# Nanobody mutations against a methyltransferase DNA-binding domain

The nanobody covers a patch of helices and loops on its target, a methylated-DNA-[protein]-cysteine S-methyltransferase DNA binding domain-containing protein from Actinomycetota. This surface mixes aromatic and aliphatic side chains with arginines and glutamates.

Target sequence: MKRAPTSSVGLAVRAGRRTGPTPYARAVLDVVDRIPPGRVLTYGDVAELMGRGSPRTVGAVLSEHGREVPWQRVVQASGRPAEPYLREALVLLVEEGCPVQGERVDLAAARWDGQDSTGGR

Starting nanobody: QVQLQESGGGLVQAGGSLRLSCAASGNSIRRYILGWYRQAPGKERELVASISIDRSTDYADSVKGRFTISRDNAKNTVYLQMNSLKPEDTAVYYCAALSPPRSPGGKYGPDDYDYWGQGTQVTVSS

Computed backbone of the complex, before any changes:
Amino acid sequence: MKRAPTSSVGLAVRAGRRTGPTPYARAVLDVVDRIPPGRVLTYGDVAELMGRGSPRTVGAVLSEHGREVPWQRVVQASGRPAEPYLREALVLLVEEGCPVQGERVDLAAARWDGQDSTGGR
Amino acid sequence: QVQLQESGGGLVQAGGSLRLSCAASGNSIRRYILGWYRQAPGKERELVASISIDRSTDYADSVKGRFTISRDNAKNTVYLQMNSLKPEDTAVYYCAALSPPRSPGGKYGPDDYDYWGQGTQVTVSS
């Protein structure tokens, strides 16, 4: 007697667990990739600049898809990089010239205004 | 994307030393956590050593005091100095790289590493 086939739902889940980014996720990654060295945004700043989403959903995108963007340049509202990579982020931020005090970026000095170098708004 | 290539493996007598190198290309290693894994025939791949972006290190208990991992970001290379080698160290050694951010928890299993080298054989004879 042949074994009953496994659920097609189970196979679909395994096949899809490394899916590419959704359009929302691509938008988050595009914003993060534009942050200049020495500058940061908060998770909320990223959502605000996109006009949609939330700090939580931005964080989820970076956790899943952020490997090839400057993820260290996105910090909590306090200026503190998120765990578990706080120390790694701080090393990278300092190397990039970002003003850091203790475990926090000095947001007053380092927050990016969202503008490319091409001109005003 | 980073490509990794190990070198420096070979045959060595017990008590001897080897230095493995892992040259990276295609991207700088500065944003990666780097590790060495090994796999003996019929056994699962196991962590030997890892080195983080802040240069903190972790070692398997079986190699502590004998092996040293280091990174040279300027040369885009990670090393494993292996001293006081034992026949039990015989394995294929793999260099691996992890790009944060990843799942919370802070521990690095083989499923967390994104990029792998081809491996280099180390054989320790008695």

All structures and outcomes here are computed predictions, untested by experiment. Residues are numbered sequentially along each chain, not by an antibody scheme. Each design is made from, and compared with, the best one so far, called the parent.

## I53N and D114E

With I53N and D114E, the nanobody is predicted to bind far more weakly. In the parent, Ile53 in CDR2 rests against the target's Glu88, Val91 and Leu92, while Asp114 in CDR3 forms a salt bridge with target Arg67. The variant has no reliable pose. Losing a nonpolar contact seems costlier than lengthening an acid, but the two mutations are not separated.

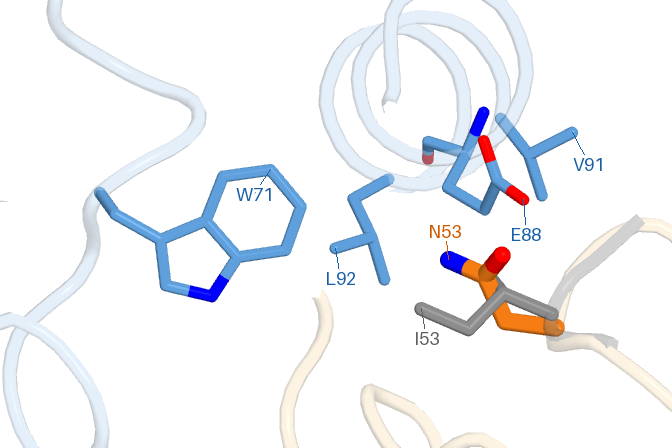
I53N overlaid on the parent's pose, with the old side chain gray, the new one orange, and target Trp71, Glu88, Val91 and Leu92 blue. Each close-up shows one of several predicted models, with close polar atoms joined by dashes; a bond that most other predictions lack is treated as absent in the text.

## R31Y and D54S

R31Y with D54S is predicted to be tolerated, and the parent stays. In CDR1, Arg31 hydrogen-bonds to the backbone of target Val69 and touches Leu92, whereas Tyr31 finds no lasting partner. In CDR2, Ser54 replaces a negative charge near target Glu88 with hydrogen bonds to it. The pose shifts, and the loss and gain may cancel.

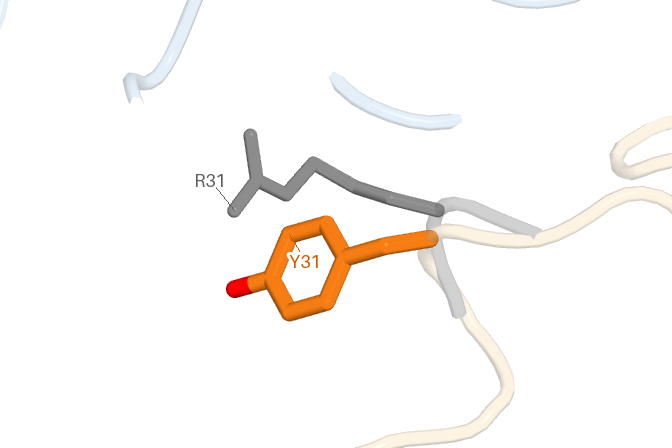
R31Y with the parent overlaid on the new pose, and no target residue near enough to draw.

## R102L

R102L makes computed binding go down. Arg102 in CDR3 lies against the target's Arg67 and Tyr85, despite sharing a positive charge with the former. Leucine removes that repulsion, yet the variant cannot be placed with confidence. Arginine's reach or polarity may be worth more than its charge costs.

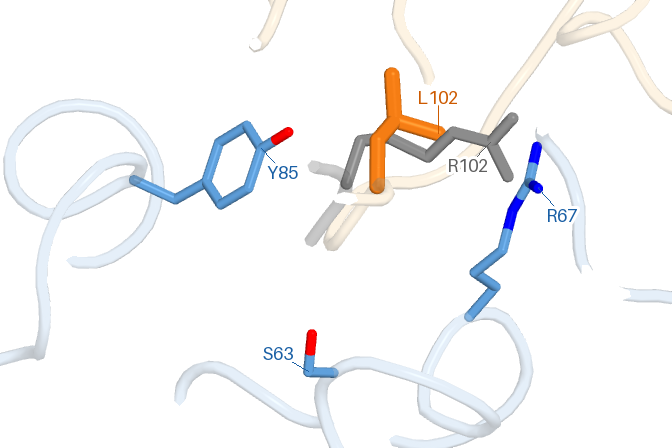
R102L beside target Ser63, Arg67 and Tyr85.

## D54G and Y115F

The design with D54G and Y115F is much less likely to bind, by the model. Gly54 removes the acid near target Glu88, and Phe115 in CDR3 lacks the hydroxyl available for the parent's hydrogen bond to target Glu68. No dependable pose emerges, and either that missing group or a floppier CDR2 could be responsible.

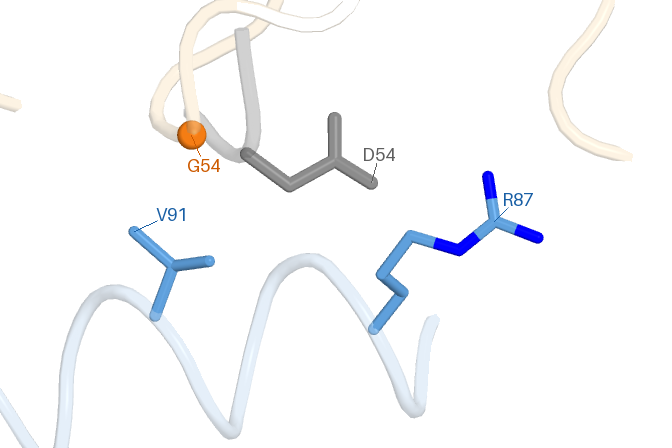
D54G near target Arg87 and Val91.

## N27V, R31I, Y32R and S99A

Together, N27V, R31I, Y32R and S99A are predicted to be highly damaging. The parent's Asn27 and Tyr32 in CDR1 only graze target Glu68, but Arg31 and CDR3's Ser99 hydrogen-bond to the target backbone at Val69 and Arg67, respectively. Isoleucine and alanine side chains cannot make such bonds, though the uncertain pose leaves the cause open.

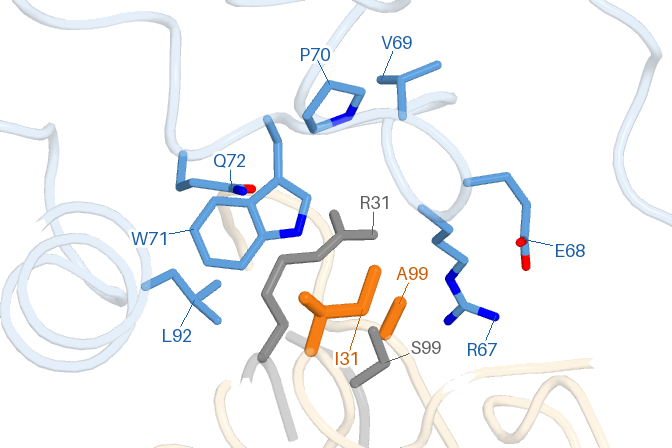
R31I and S99A with the target's Arg67 to Gln72 stretch and Leu92.

## I33E, I53F, P100T and P101V

The modelled interaction gets far weaker with I33E, I53F, P100T and P101V. In the parent, Ile33 in CDR1 and both CDR3 prolines touch target Tyr85, the prolines also meet Trp71, and Ile53 covers the target helix around Val91. The variant has no convincing pose. Added charge, polarity and bulk plausibly disrupt this packing, but no single mutation can be blamed.

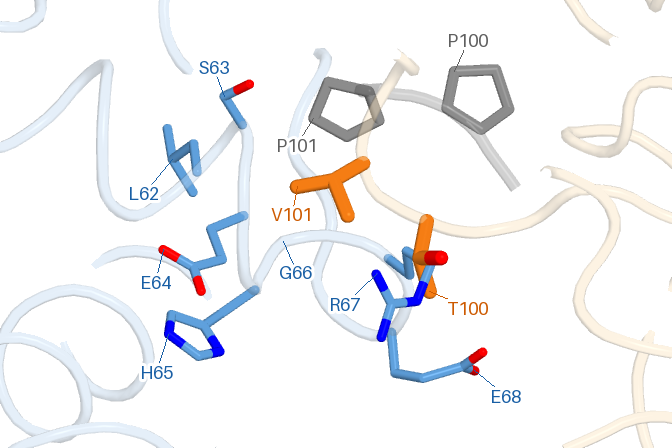
P101V and P100T overlaid on the parent's pose, beside target Leu62 to Glu68.

## P101D

P101D alone sends computed binding sharply down. Pro101 nestles among the target's Leu62, Ser63, Gly66, Trp71 and Tyr85, while the aspartate variant cannot be positioned reliably. This enclosed site probably suits a compact, rigid ring better than a carboxylate that must shed water.

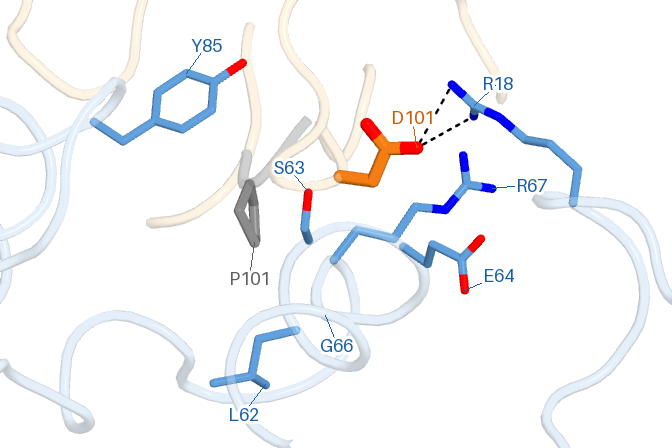
P101D among target Leu62, Ser63, Gly66, Arg67 and Tyr85.

## P100R

P100R is predicted to be severely damaging. Pro100 sits against target Trp71 and Tyr85, and its backbone hydrogen-bonds to Trp71. There is no trustworthy pose with arginine, which may be too long and too charged for this spot. The starting nanobody remains the parent.

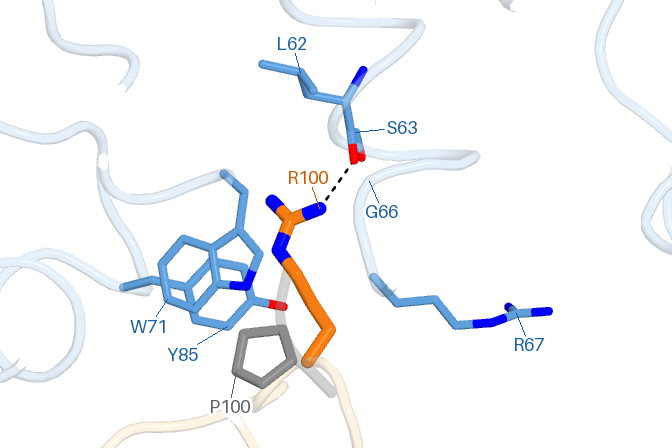
P100R near target Arg67, Trp71 and Tyr85.

## P100I and G105N

With P100I and G105N, the nanobody is predicted to bind far more tightly, and both mutations carry forward. Ile100 keeps proline's contacts with target Trp71 and Tyr85 and also reaches Glu88. Elsewhere in CDR3, Asn105 gains contact with target Pro84, the Arg102 backbone bonds to target Tyr85, and Asp114 loses its salt bridge. A branched nonpolar side chain may fill the space at 100 better, although this design does not isolate it.

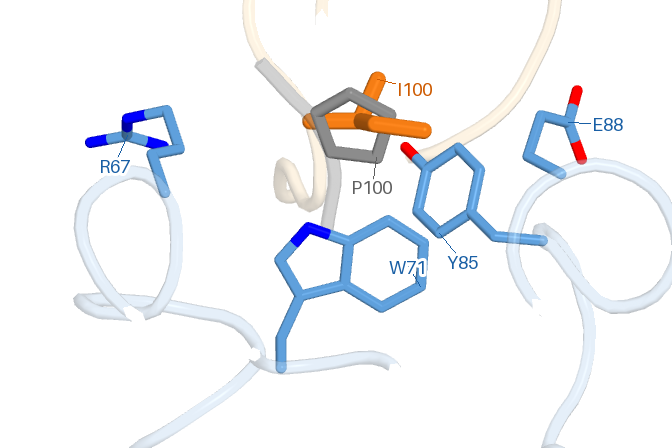
P100I with target Arg67, Trp71, Tyr85 and Glu88.

## S52N

S52N makes the modelled interaction stronger and joins the parent. Ser52 in CDR2 now only brushes target Glu88, whereas Asn52 lies against it and forms a hydrogen bond. The longer amide probably spans the gap better. Binder Pro101 meanwhile loses contact with target Ser63.

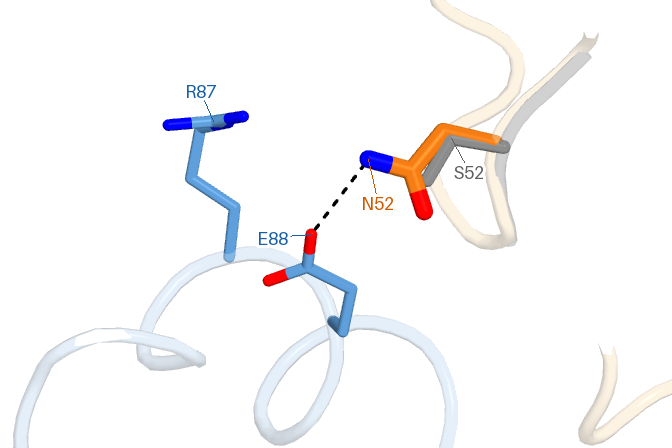
S52N beside target Arg87 and Glu88.

## P101I

P101I leaves the nanobody much less likely to bind, by the model. Ile101 still touches target Arg67 and Trp71 but loses Gly66, Tyr85 and the backbone hydrogen bond to Arg67. The pose shifts, and binder Ile100 loses its bond to target Trp71. Since aspartate also fares badly, proline's shape appears to matter beyond being nonpolar.

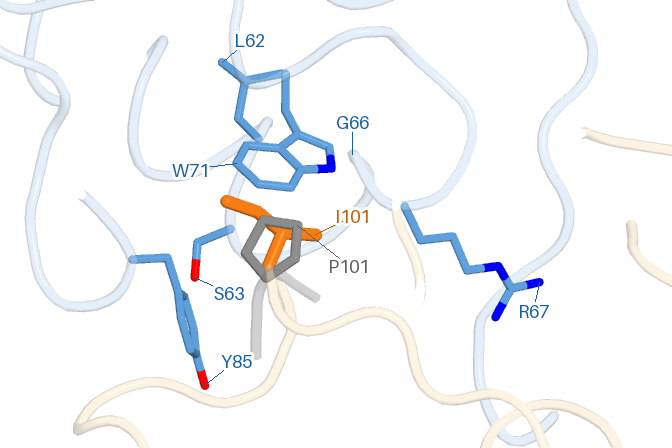
P101I among target Gly66, Arg67, Trp71 and Tyr85.

## R31Y and Y108L

Computed binding is essentially unchanged by R31Y and Y108L, so neither is kept. Tyr31 gives up arginine's hydrogen bonds to target Val69 and Gln72, and Leu108 in CDR3 loses tyrosine's bond to target Tyr85. In the shifted pose, binder Arg30 gains contact with target Leu92, which may partly compensate.

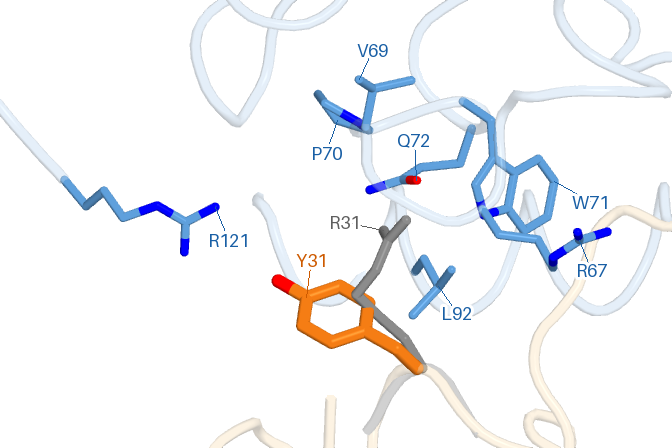
R31Y near target Val69, Trp71, Gln72 and Leu92.

## R31Y, N105G, Y108H and D111N

The combination of R31Y, N105G, Y108H and D111N is predicted to be advantageous and becomes the parent. Tyr31 only skims target Gln72 and Leu92, and His108 preserves the hydrogen bond to target Tyr85. Asn105 no longer has a stable contact in the parent, and Gly105 just brushes target Pro84 and Tyr85. Position 111 in CDR3 has no steady partner either way. These contacts do not explain the gain, but Asn105 is evidently dispensable here.

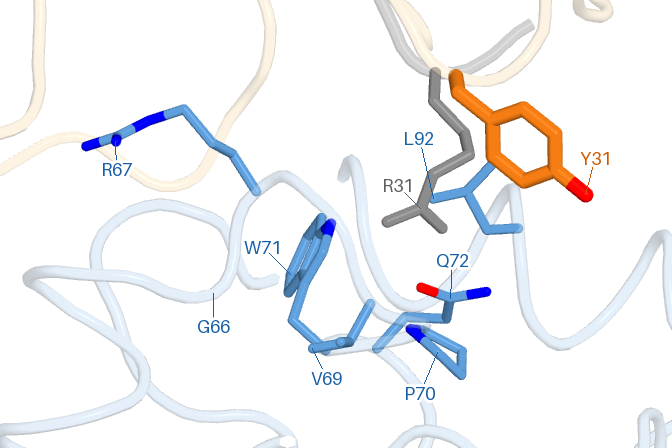
R31Y with target Arg67, Val69, Trp71, Gln72 and Leu92.

## Y31R and I100P

Y31R and I100P restore two starting residues, and the modelled interaction gets much weaker. Arg31 lies against target Trp71 and Leu92. Pro100 still meets target Trp71 and Tyr85 but lacks isoleucine's Glu88 contact and backbone bond to Trp71, and neighbouring Pro101 loses its bond to target Arg67. This supports a role for Ile100, though position 31 changes too.

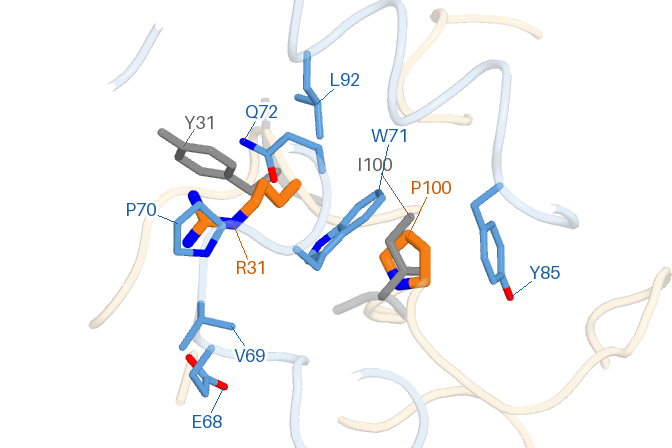
I100P and Y31R with target Trp71, Gln72, Tyr85 and Leu92.

## I53Q and D54S

The design carrying I53Q and D54S is predicted to bind far more weakly. The parent's Ile53 covers target Glu88, Val91 and Leu92, and its Asp54 now forms a salt bridge with target Arg87. The variant's placement is uncertain. D54S appears in an earlier tolerated pair, which casts suspicion on the polar residue at 53, but losing the salt bridge may also count.

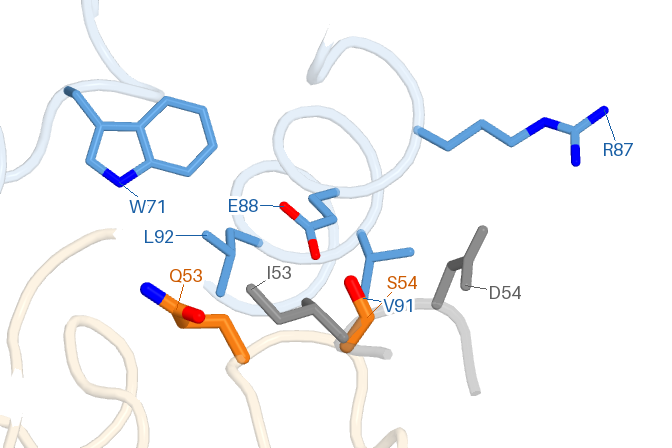
I53Q and D54S beside target Arg87, Glu88, Val91 and Leu92.

## Y31H, S99N, R102K and G105S

Computed binding drops steeply with Y31H, S99N, R102K and G105S. His31 gains a hydrogen bond to target Gln72, and Asn99 gains one to the backbone of target Arg67. However, Lys102 stays near Arg67's positive charge without arginine's packing or backbone bond to target Tyr85. Ser105 has no lasting contact, and Pro101 loses its bond to Arg67. The CDR3 losses may outweigh the new bonds.

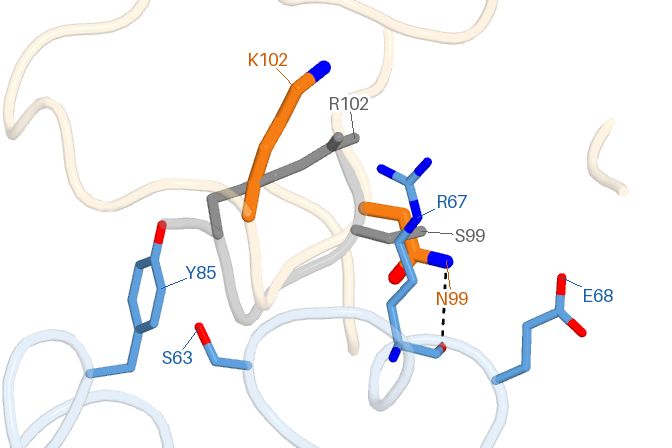
R102K and S99N near target Ser63, Arg67, Glu68 and Tyr85.

## I53L

I53L is predicted to be tolerated, with no gain, and the parent is retained. Leu53 keeps contact with target Glu88 and Leu92 but not Val91, while binder Tyr31 settles against Leu92. An aliphatic side chain of similar size seems sufficient.

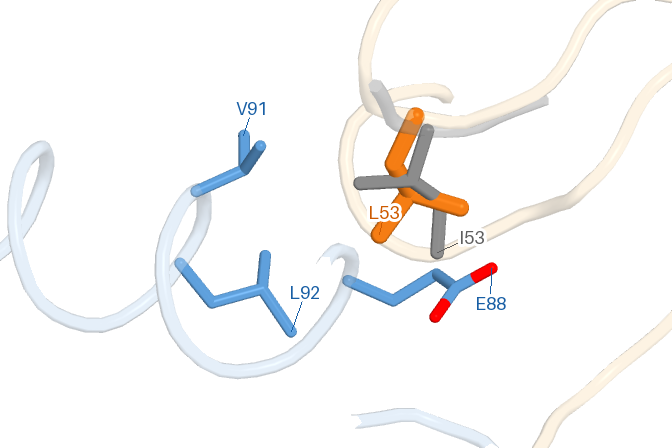
I53L with the parent overlaid on the new pose, beside target Glu88, Val91 and Leu92.

## R31Y, S52N, P100I, Y108H and D111N together

The best design overall carries R31Y, S52N, P100I, Y108H and D111N. It is predicted to bind far more tightly than the starting nanobody, and its interface is modelled with confidence.

Final sequence: QVQLQESGGGLVQAGGSLRLSCAASGNSIRYYILGWYRQAPGKERELVASINIDRSTDYADSVKGRFTISRDNAKNTVYLQMNSLKPEDTAVYYCAALSIPRSPGGKHGPNDYDYWGQGTQVTVSS

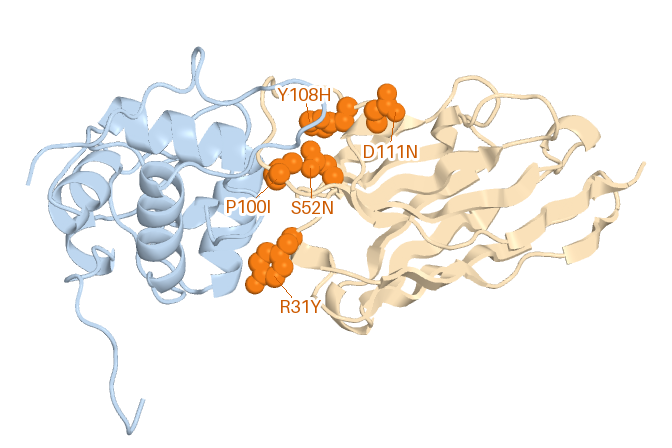
The whole final complex, with the target pale blue, the nanobody pale orange and side chains that differ from the start as orange spheres.

The predictions favor a CDR3 that fits closely against the target's Arg67, Trp71 and Tyr85. That means isoleucine at binder position 100, proline at 101 and arginine at 102, each also making a backbone hydrogen bond. Histidine or tyrosine at 108 can bond to target Tyr85, though this contact appears optional.

Along the target helix from Arg87 to Glu96, they favor asparagine at binder position 52 to reach Glu88, and isoleucine or leucine at 53. Binder Asp54 pairs with target Arg87. Binder Arg30 pairs with target Glu95 and Glu96, but is never varied.

The clearest things to avoid, by the model, are aspartate or isoleucine at 101, arginine at 100 and leucine at 102. Polar residues at 53 also look unfavorable, although they appear only alongside other mutations.